Designing an antibody Fv against a bacterial acyl carrier protein

The target is a bacterial acyl carrier protein, one of a family of small proteins that carry acyl chains between enzymes. Its site spans helices and adjoining loops, where acidic side chains lie among hydrophobic ones.

Target sequence: MSDIVPKIRQFIFDNFLFDAGEEDLGNDDSFLEQGVIDSTGVLELVEWLEETFDIKVEDEELVPENLDSVNLLARFITGKTS

Starting Fv: VH: EVQLQESGPSLVKPSQTLSLTCSVTGDSLSNEHSSWIRKFPGNKLEYMGYISKSGRTYYHPSLKSRISITRDTSKNQHYLQLSSVTTEDTATYYCANGRFTYWGEGTLVTVSA VL: DIVLTQSPATLSVTPGDSVSLSCRASQSISKHLHWYQQKSHESPRLLIKYATERLSGIPSRFSGSGSGTDFTLSINSVETEDFGMYFCQQGYEVPQTFGGGTKLEIK

This is the structural model for those sequences.
């Protein structure tokens, strides 16, 4: 639970933010508005979420309200695992 | 150099299943996501669906009940099946990578009695 | 689904003319707008990604602008090889969608 945010941040930096520093992404920053992730990247992220947190993400849940920032993701994951 | 080539029947009867193959050379399906797109008469393009480099699929909601995308990584091929076709499914079908930076040549499929 | 509306449907031009093609999104898509060219009997070719980023090998006479809901593809001094269809595509949310296209044809 307490390492959800660090895992999400590591995945984003490893896969979408090459050569970026920790201060280049705030936990409430929009992935879409900052160009960090696109619609294909959302599909990649969801695959990683399902594997890493042993959760199922329904196609109807693929919305920015759930997925568009580190904190939104952490909240979404917590809701799926509790 | 990555090359994609669609193959399959050019004529399909209504109510049958349309089946197409995309053969990929120059890269492995394990390294890149794959998509299917079709172009209707009148030049309308429709994204149909996707299969990730690890095999997870996503389908356009309007097609979800009749579409299947699968792959065989040993043959470096991925496949489209569209069931219960009608004349409205007549289109040129393209395979592409996940972000549409390279496309196959396209194959015209006509659905006609 | 996000609807992309392209205008005009057809542009008839003489080589050497400069033109602008419009794409409007039904909601903000930030900069997640991509432009494709499709010539007769060919597959679509990606020209511009993320509204403004020209791909390697695309002539500098092609440029893109816009953000949010209104986007423009500009061709400065059209050449005979530029004839064909031009499509915009949003990569903001699934399902990805395309505009209806603009046909660029010789006058």

All structures and binding effects here are computed predictions rather than laboratory measurements. Binder residues are marked VH or VL and numbered sequentially along each chain; unmarked residues belong to the target. Each step modifies the baseline, the best design so far.

The first step changes VH histidine 33 to asparagine and VL histidine 32 to proline. Predicted binding is better than that of the baseline. In CDR-H1, a hydrogen bond to Glu44 gives way to faint contact. In CDR-L1, proline still rests against the target's Leu32 but gives up the hydrogen bond to its backbone and the contact with Asp38. Meanwhile VH Arg99 leaves Asp38 and Thr40 to bond with the Asn15 backbone and lie against Phe16. This rearrangement may outweigh the losses, though neither change can be credited alone. Both are carried forward.

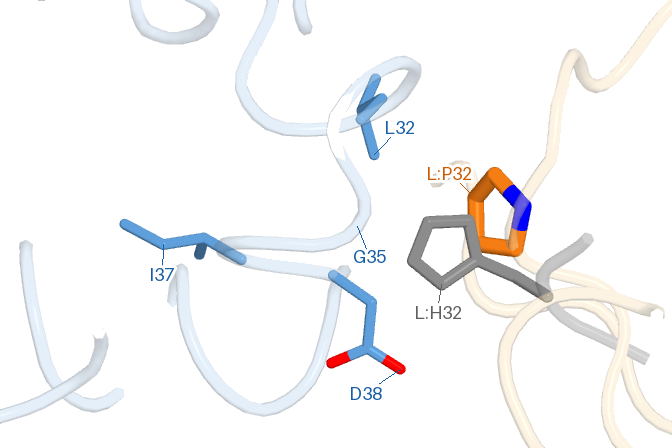
VL histidine 32 to proline, with the old side chain gray, the new one orange, and target Leu32, Gly35, Ile37 and Asp38 blue. These views use one predicted model apiece and draw its polar contacts as dashes; the text counts only contacts that most of the models share.

The next step changes VL proline 32 to leucine. The predicted effect on binding is a loss. Leucine keeps contact with the target's Leu32 and reaches Asp38, while VL Tyr92 loses Pro64. A hydrocarbon side chain is a poor partner for a carboxylate, and proline's rigidity may also be missed. Proline stays.

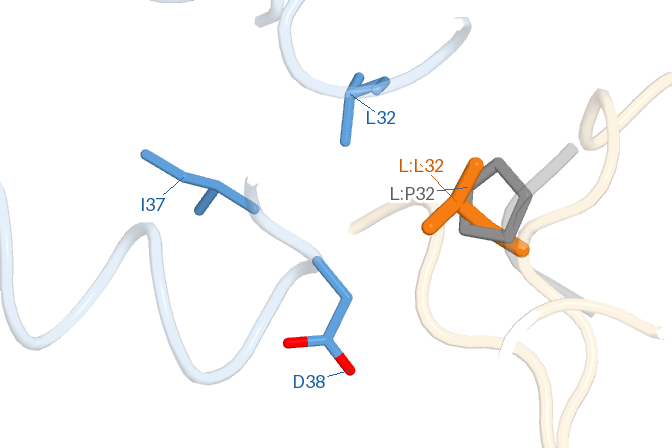
VL proline 32 to leucine, beside target Leu32, Ile37 and Asp38.

Now VH tyrosine 58 goes to glutamine and VL tyrosine 50 to glycine. Relative to the baseline, the pair makes the modelled interaction weaker. In CDR-H2, VH Tyr58 covers Leu43, Asp59 and Leu62, whereas glutamine keeps only Leu43. In CDR-L2, VL Tyr50 lies against Gly35 and Asp38 and bonds to the Asp38 backbone, whereas glycine just grazes Gly35. The pose shifts, and salt bridges rearrange. Lost aromatic surface is a likely cost, and both tyrosines are retained.

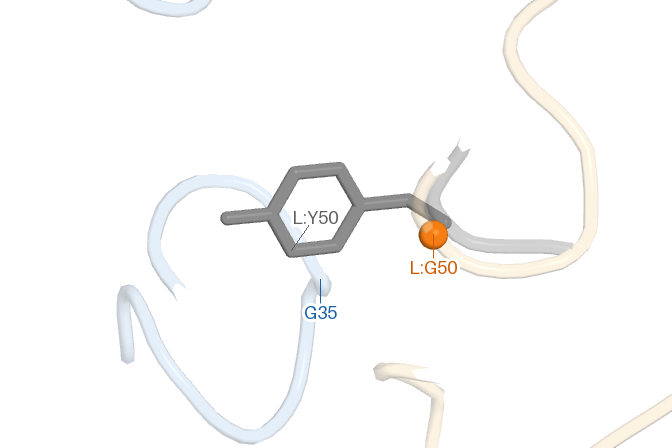
VL tyrosine 50 to glycine near target Gly35, with the old binder laid onto the new pose.

The following step changes VL leucine 55 to valine and VL glutamine 96 to leucine. Our model suggests that this greatly hinders recognition of the target. VL position 55 has no stable contact either way. In CDR-L3, VL Gln96 touches Ser39 and Thr40, but leucine keeps only Thr40, and VH Tyr58 loses Leu43. These hydroxyl-bearing target residues probably prefer a polar neighbor, although an indirect effect of the valine cannot be excluded. Neither change is kept.

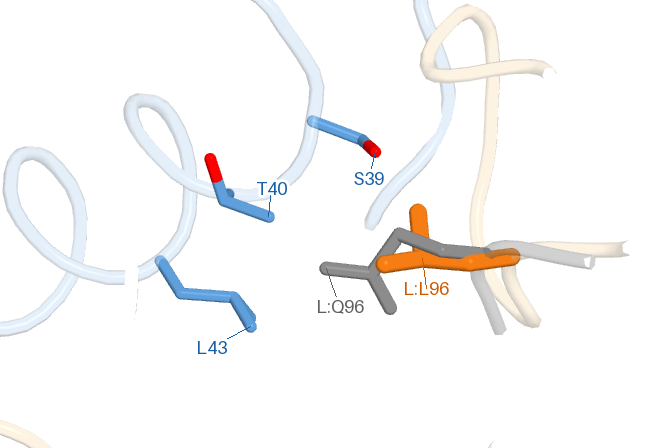
VL glutamine 96 to leucine, beside target Ser39, Thr40 and Leu43.

With VH serine 54 changed to lysine, the Fv is expected to be a superior binder. Serine hydrogen-bonds to Glu47 from CDR-H2. Lysine gives up that bonding but lies along Glu47 and Glu51, forming a salt bridge with the latter. A long, positive side chain appears well suited to this acidic helix face, and it joins the baseline.

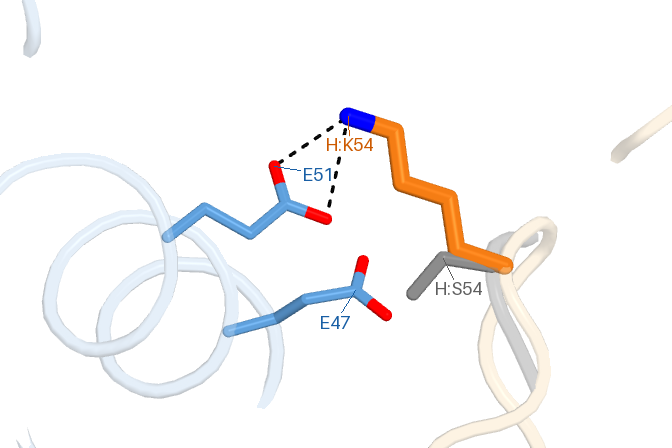
VH serine 54 to lysine, beside target Glu47 and Glu51.

After VH arginine 56 goes to tryptophan and VL serine 30 to asparagine, computed binding is on par with the baseline. In CDR-H2, arginine forms a salt bridge with Glu50 and bonds to the Val57 backbone, but sits near the like charge of the target's Lys56. Tryptophan instead covers Leu43, Val46 and Glu47 and hydrogen-bonds to Glu50. In CDR-L1, asparagine meets Glu33 more fully than serine does. Gains and losses may cancel, and the baseline stands.

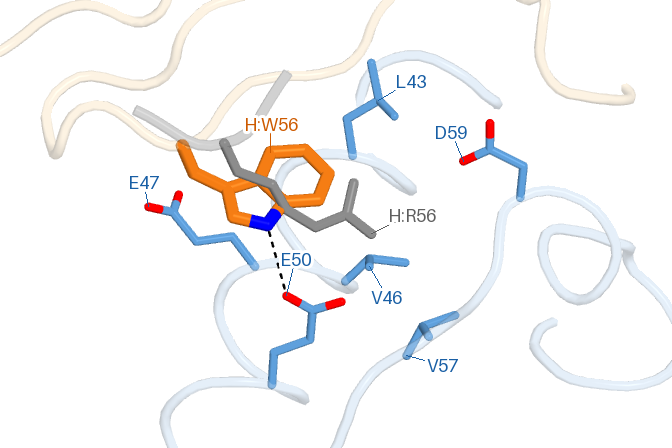
VH arginine 56 to tryptophan, among target Leu43, Val46, Glu47, Glu50, Val57 and Asp59.

Next, VH arginine 56 goes to tyrosine and VH tyrosine 58 to asparagine. The computed result is a loss in binding. The new tyrosine covers the same residues as tryptophan does, but has no bond to Glu50. Asparagine keeps Leu43 while losing Asp59 and Leu62, and VL Val94 also loses Leu62. Either the missing polar bonds or the uncovered leucine could be responsible. The pair is discarded.

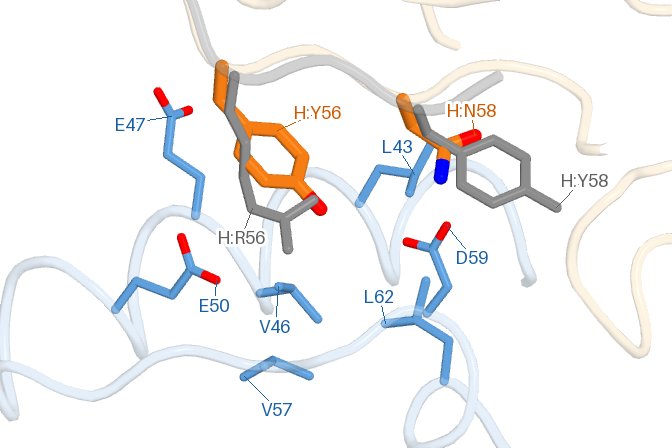
VH arginine 56 to tyrosine and VH tyrosine 58 to asparagine, with target Leu43, Glu47, Glu50, Asp59 and Leu62.

Another step changes VL tyrosine 50 to valine and VL valine 94 to tyrosine. The predicted interaction becomes much weaker. The new valine touches Gly35 but loses Asp38 and its backbone bond. In CDR-L3, VL Val94 fits against Ser39, Leu43 and Leu62, while the bulkier tyrosine contacts only Leu62. Each side chain seems the wrong size for its place, though their effects cannot be separated. Both are dropped.

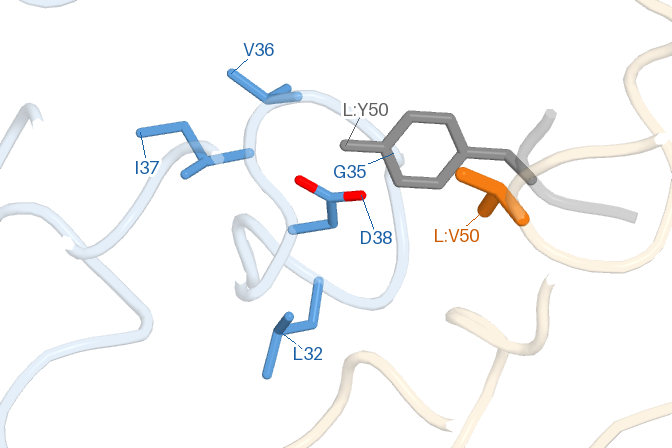
VL tyrosine 50 to valine, near target Leu32, Gly35, Val36, Ile37 and Asp38.

For VL glutamate 93 to aspartate, the model suggests poorer recognition of the target. Glutamate only brushes Ser39 from CDR-L3, and aspartate brushes Ser39, Leu62 and Pro64. The neighboring VL Val94, however, loses Ser39 and Leu43. With the charge unchanged, the shorter side chain may be disturbing the loop. Glutamate remains.

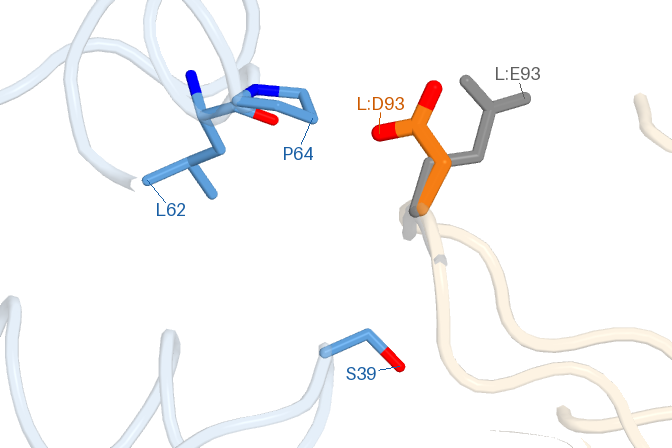
VL glutamate 93 to aspartate, near target Ser39, Leu62 and Pro64.

With VL proline 32 to leucine tried on the present baseline, the Fv is predicted to be a far inferior binder. Leucine again adds Asp38 to the contact with the target's Leu32. Despite new hydrogen bonds elsewhere, VH Arg99 loses Asn15 and Phe16, and VH Phe100 loses Thr40. The larger residue may unsettle CDR-H3, and it is not adopted.

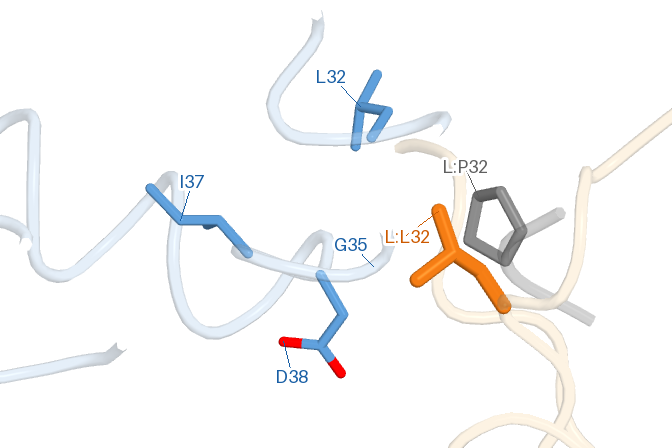
VL proline 32 to leucine, beside target Leu32, Gly35, Ile37 and Asp38.

After VL glutamine 96 is changed to histidine, predicted binding is better than that of the baseline. Histidine preserves the contacts with Ser39 and Thr40 and adds a hydrogen bond to Ser39, although VL Val94 loses touch with that serine. The ring plausibly holds a polar nitrogen in position more firmly than flexible glutamine can. Histidine enters the baseline.

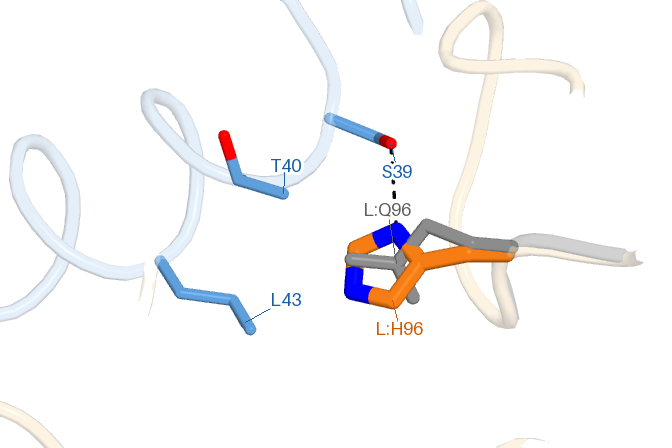
VL glutamine 96 to histidine, beside target Ser39, Thr40 and Leu43.

VL proline 32 to leucine is now tested in this new setting. The prediction is a loss in binding. Leucine touches the target's Leu32 and Asp38, this time with no other contact altered. Its approach to Asp38 is common to every attempt, suggesting a local mismatch or a need for proline's rigidity. Proline is kept.

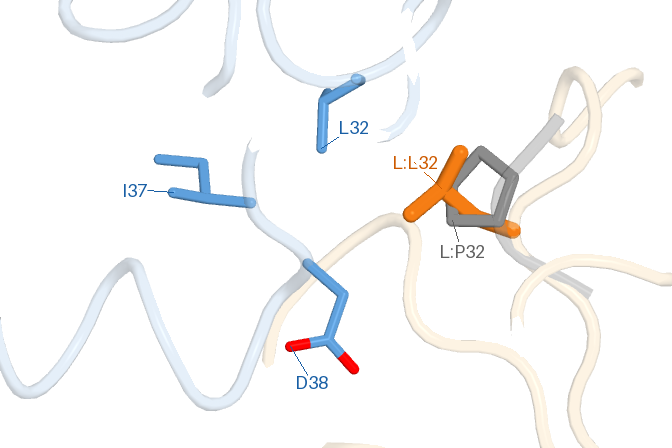
VL proline 32 to leucine, near target Leu32, Ile37 and Asp38.

The next change is VL glycine 91 to alanine. Relative to the baseline, it makes the modelled interaction much weaker. The CDR-L3 backbone keeps its hydrogen bonds to Ser39, but the added methyl group meets Asp38, and VH Arg99 loses its bond to Asn15. So close an approach probably leaves no room for a side chain. Glycine stays.

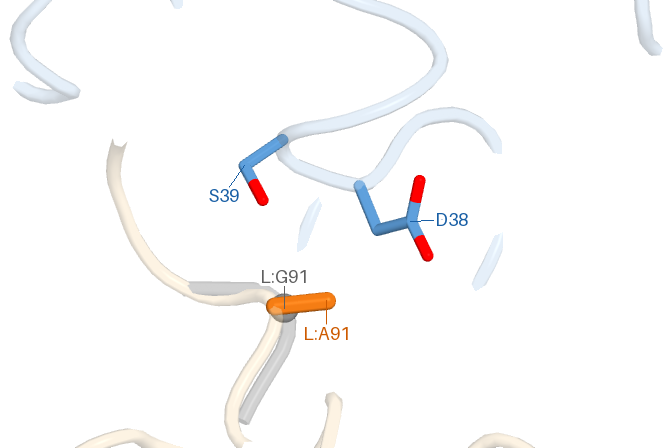
VL glycine 91 to alanine, beside target Asp38 and Ser39.

Then comes VH glycine 98 to alanine, which the model suggests hinders recognition. Glycine grazes Thr40 from CDR-H3, and alanine grazes Glu44 as well. The adjacent VH Arg99 loses its bond to the Asn15 backbone, so glycine may permit the loop shape that positions the arginine. The change is set aside.

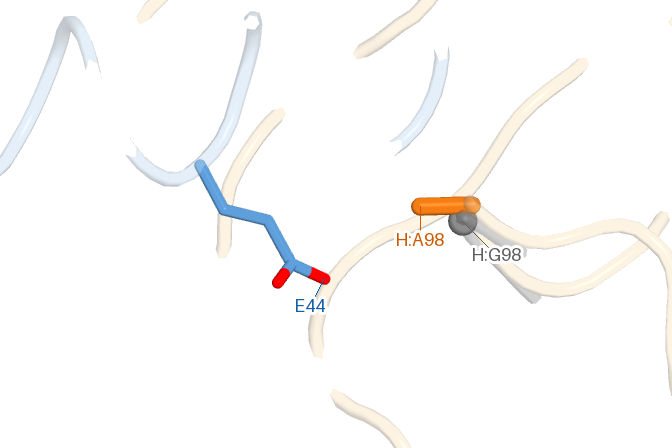
VH glycine 98 to alanine, near target Glu44.

With VH serine 28 changed to threonine, the Fv is expected to be an equivalent binder. Neither residue makes lasting contact from this CDR-H1 position, which fits the neutral result. The baseline is unchanged.

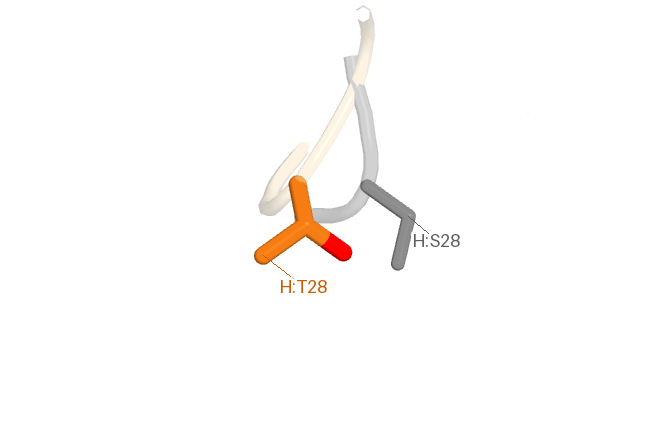
VH serine 28 to threonine, with no target residue close enough to draw.

VL glutamate 93 to aspartate is tried on the current baseline. Predicted binding is far worse. Glutamate makes only slight contact with Ser39, and the variant cannot be placed on the target with confidence, so contacts do not explain the loss. Glutamate is retained.

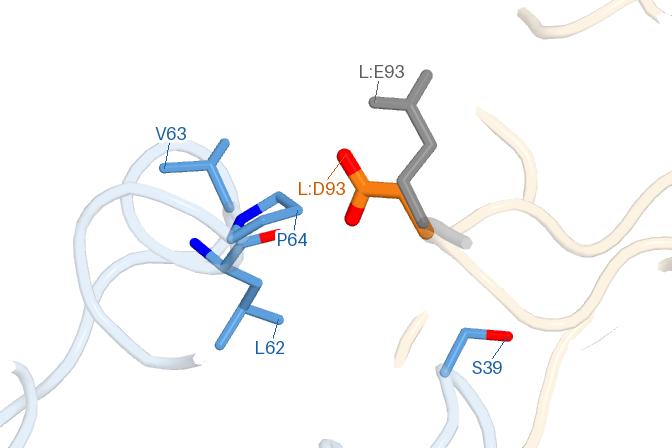
VL glutamate 93 to aspartate, laid onto the earlier design's pose near target Ser39, Leu62, Val63 and Pro64.

The best design overall carries VH Asn33, VH Lys54, VL Pro32 and VL His96. It is predicted to bind far better than the starting Fv, with a confidently modelled interface.

Final Fv: VH: EVQLQESGPSLVKPSQTLSLTCSVTGDSLSNENSSWIRKFPGNKLEYMGYISKKGRTYYHPSLKSRISITRDTSKNQHYLQLSSVTTEDTATYYCANGRFTYWGEGTLVTVSA VL: DIVLTQSPATLSVTPGDSVSLSCRASQSISKPLHWYQQKSHESPRLLIKYATERLSGIPSRFSGSGSGTDFTLSINSVETEDFGMYFCQQGYEVPHTFGGGTKLEIK

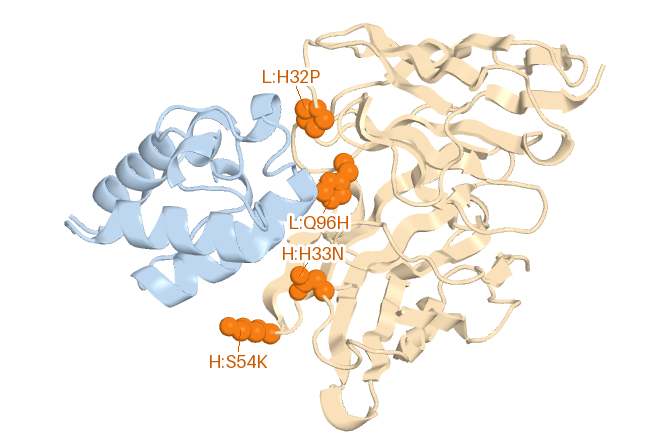
The final complex, with the target pale blue, the binder pale orange and side chains that differ from the start as orange spheres.

Against this target, the predictions favor long, positive side chains facing the acidic helix: VH Lys54 at Glu51, VH Arg56 at Glu50 and VH Arg99 at Glu44. Tryptophan at VH 56 appears tolerable, though it is tested only in a pair. The hydrophobic patch of Leu43 and Leu62 is best covered, among the variants tried, by aromatic VH Tyr58 and compact VL Val94.

Around Asp38, Ser39 and Thr40, the predictions favor a close fit with hydrogen bonding, supplied by VL Tyr50, VL His96 and the backbone of VL Gly91. They argue against adding side chains at VL Gly91 or VH Gly98, replacing VL Pro32 with leucine, or shortening VL Glu93. Paired changes also caution against shrinking VH Tyr58 or VL Tyr50, enlarging VL Val94, or making VL 96 nonpolar.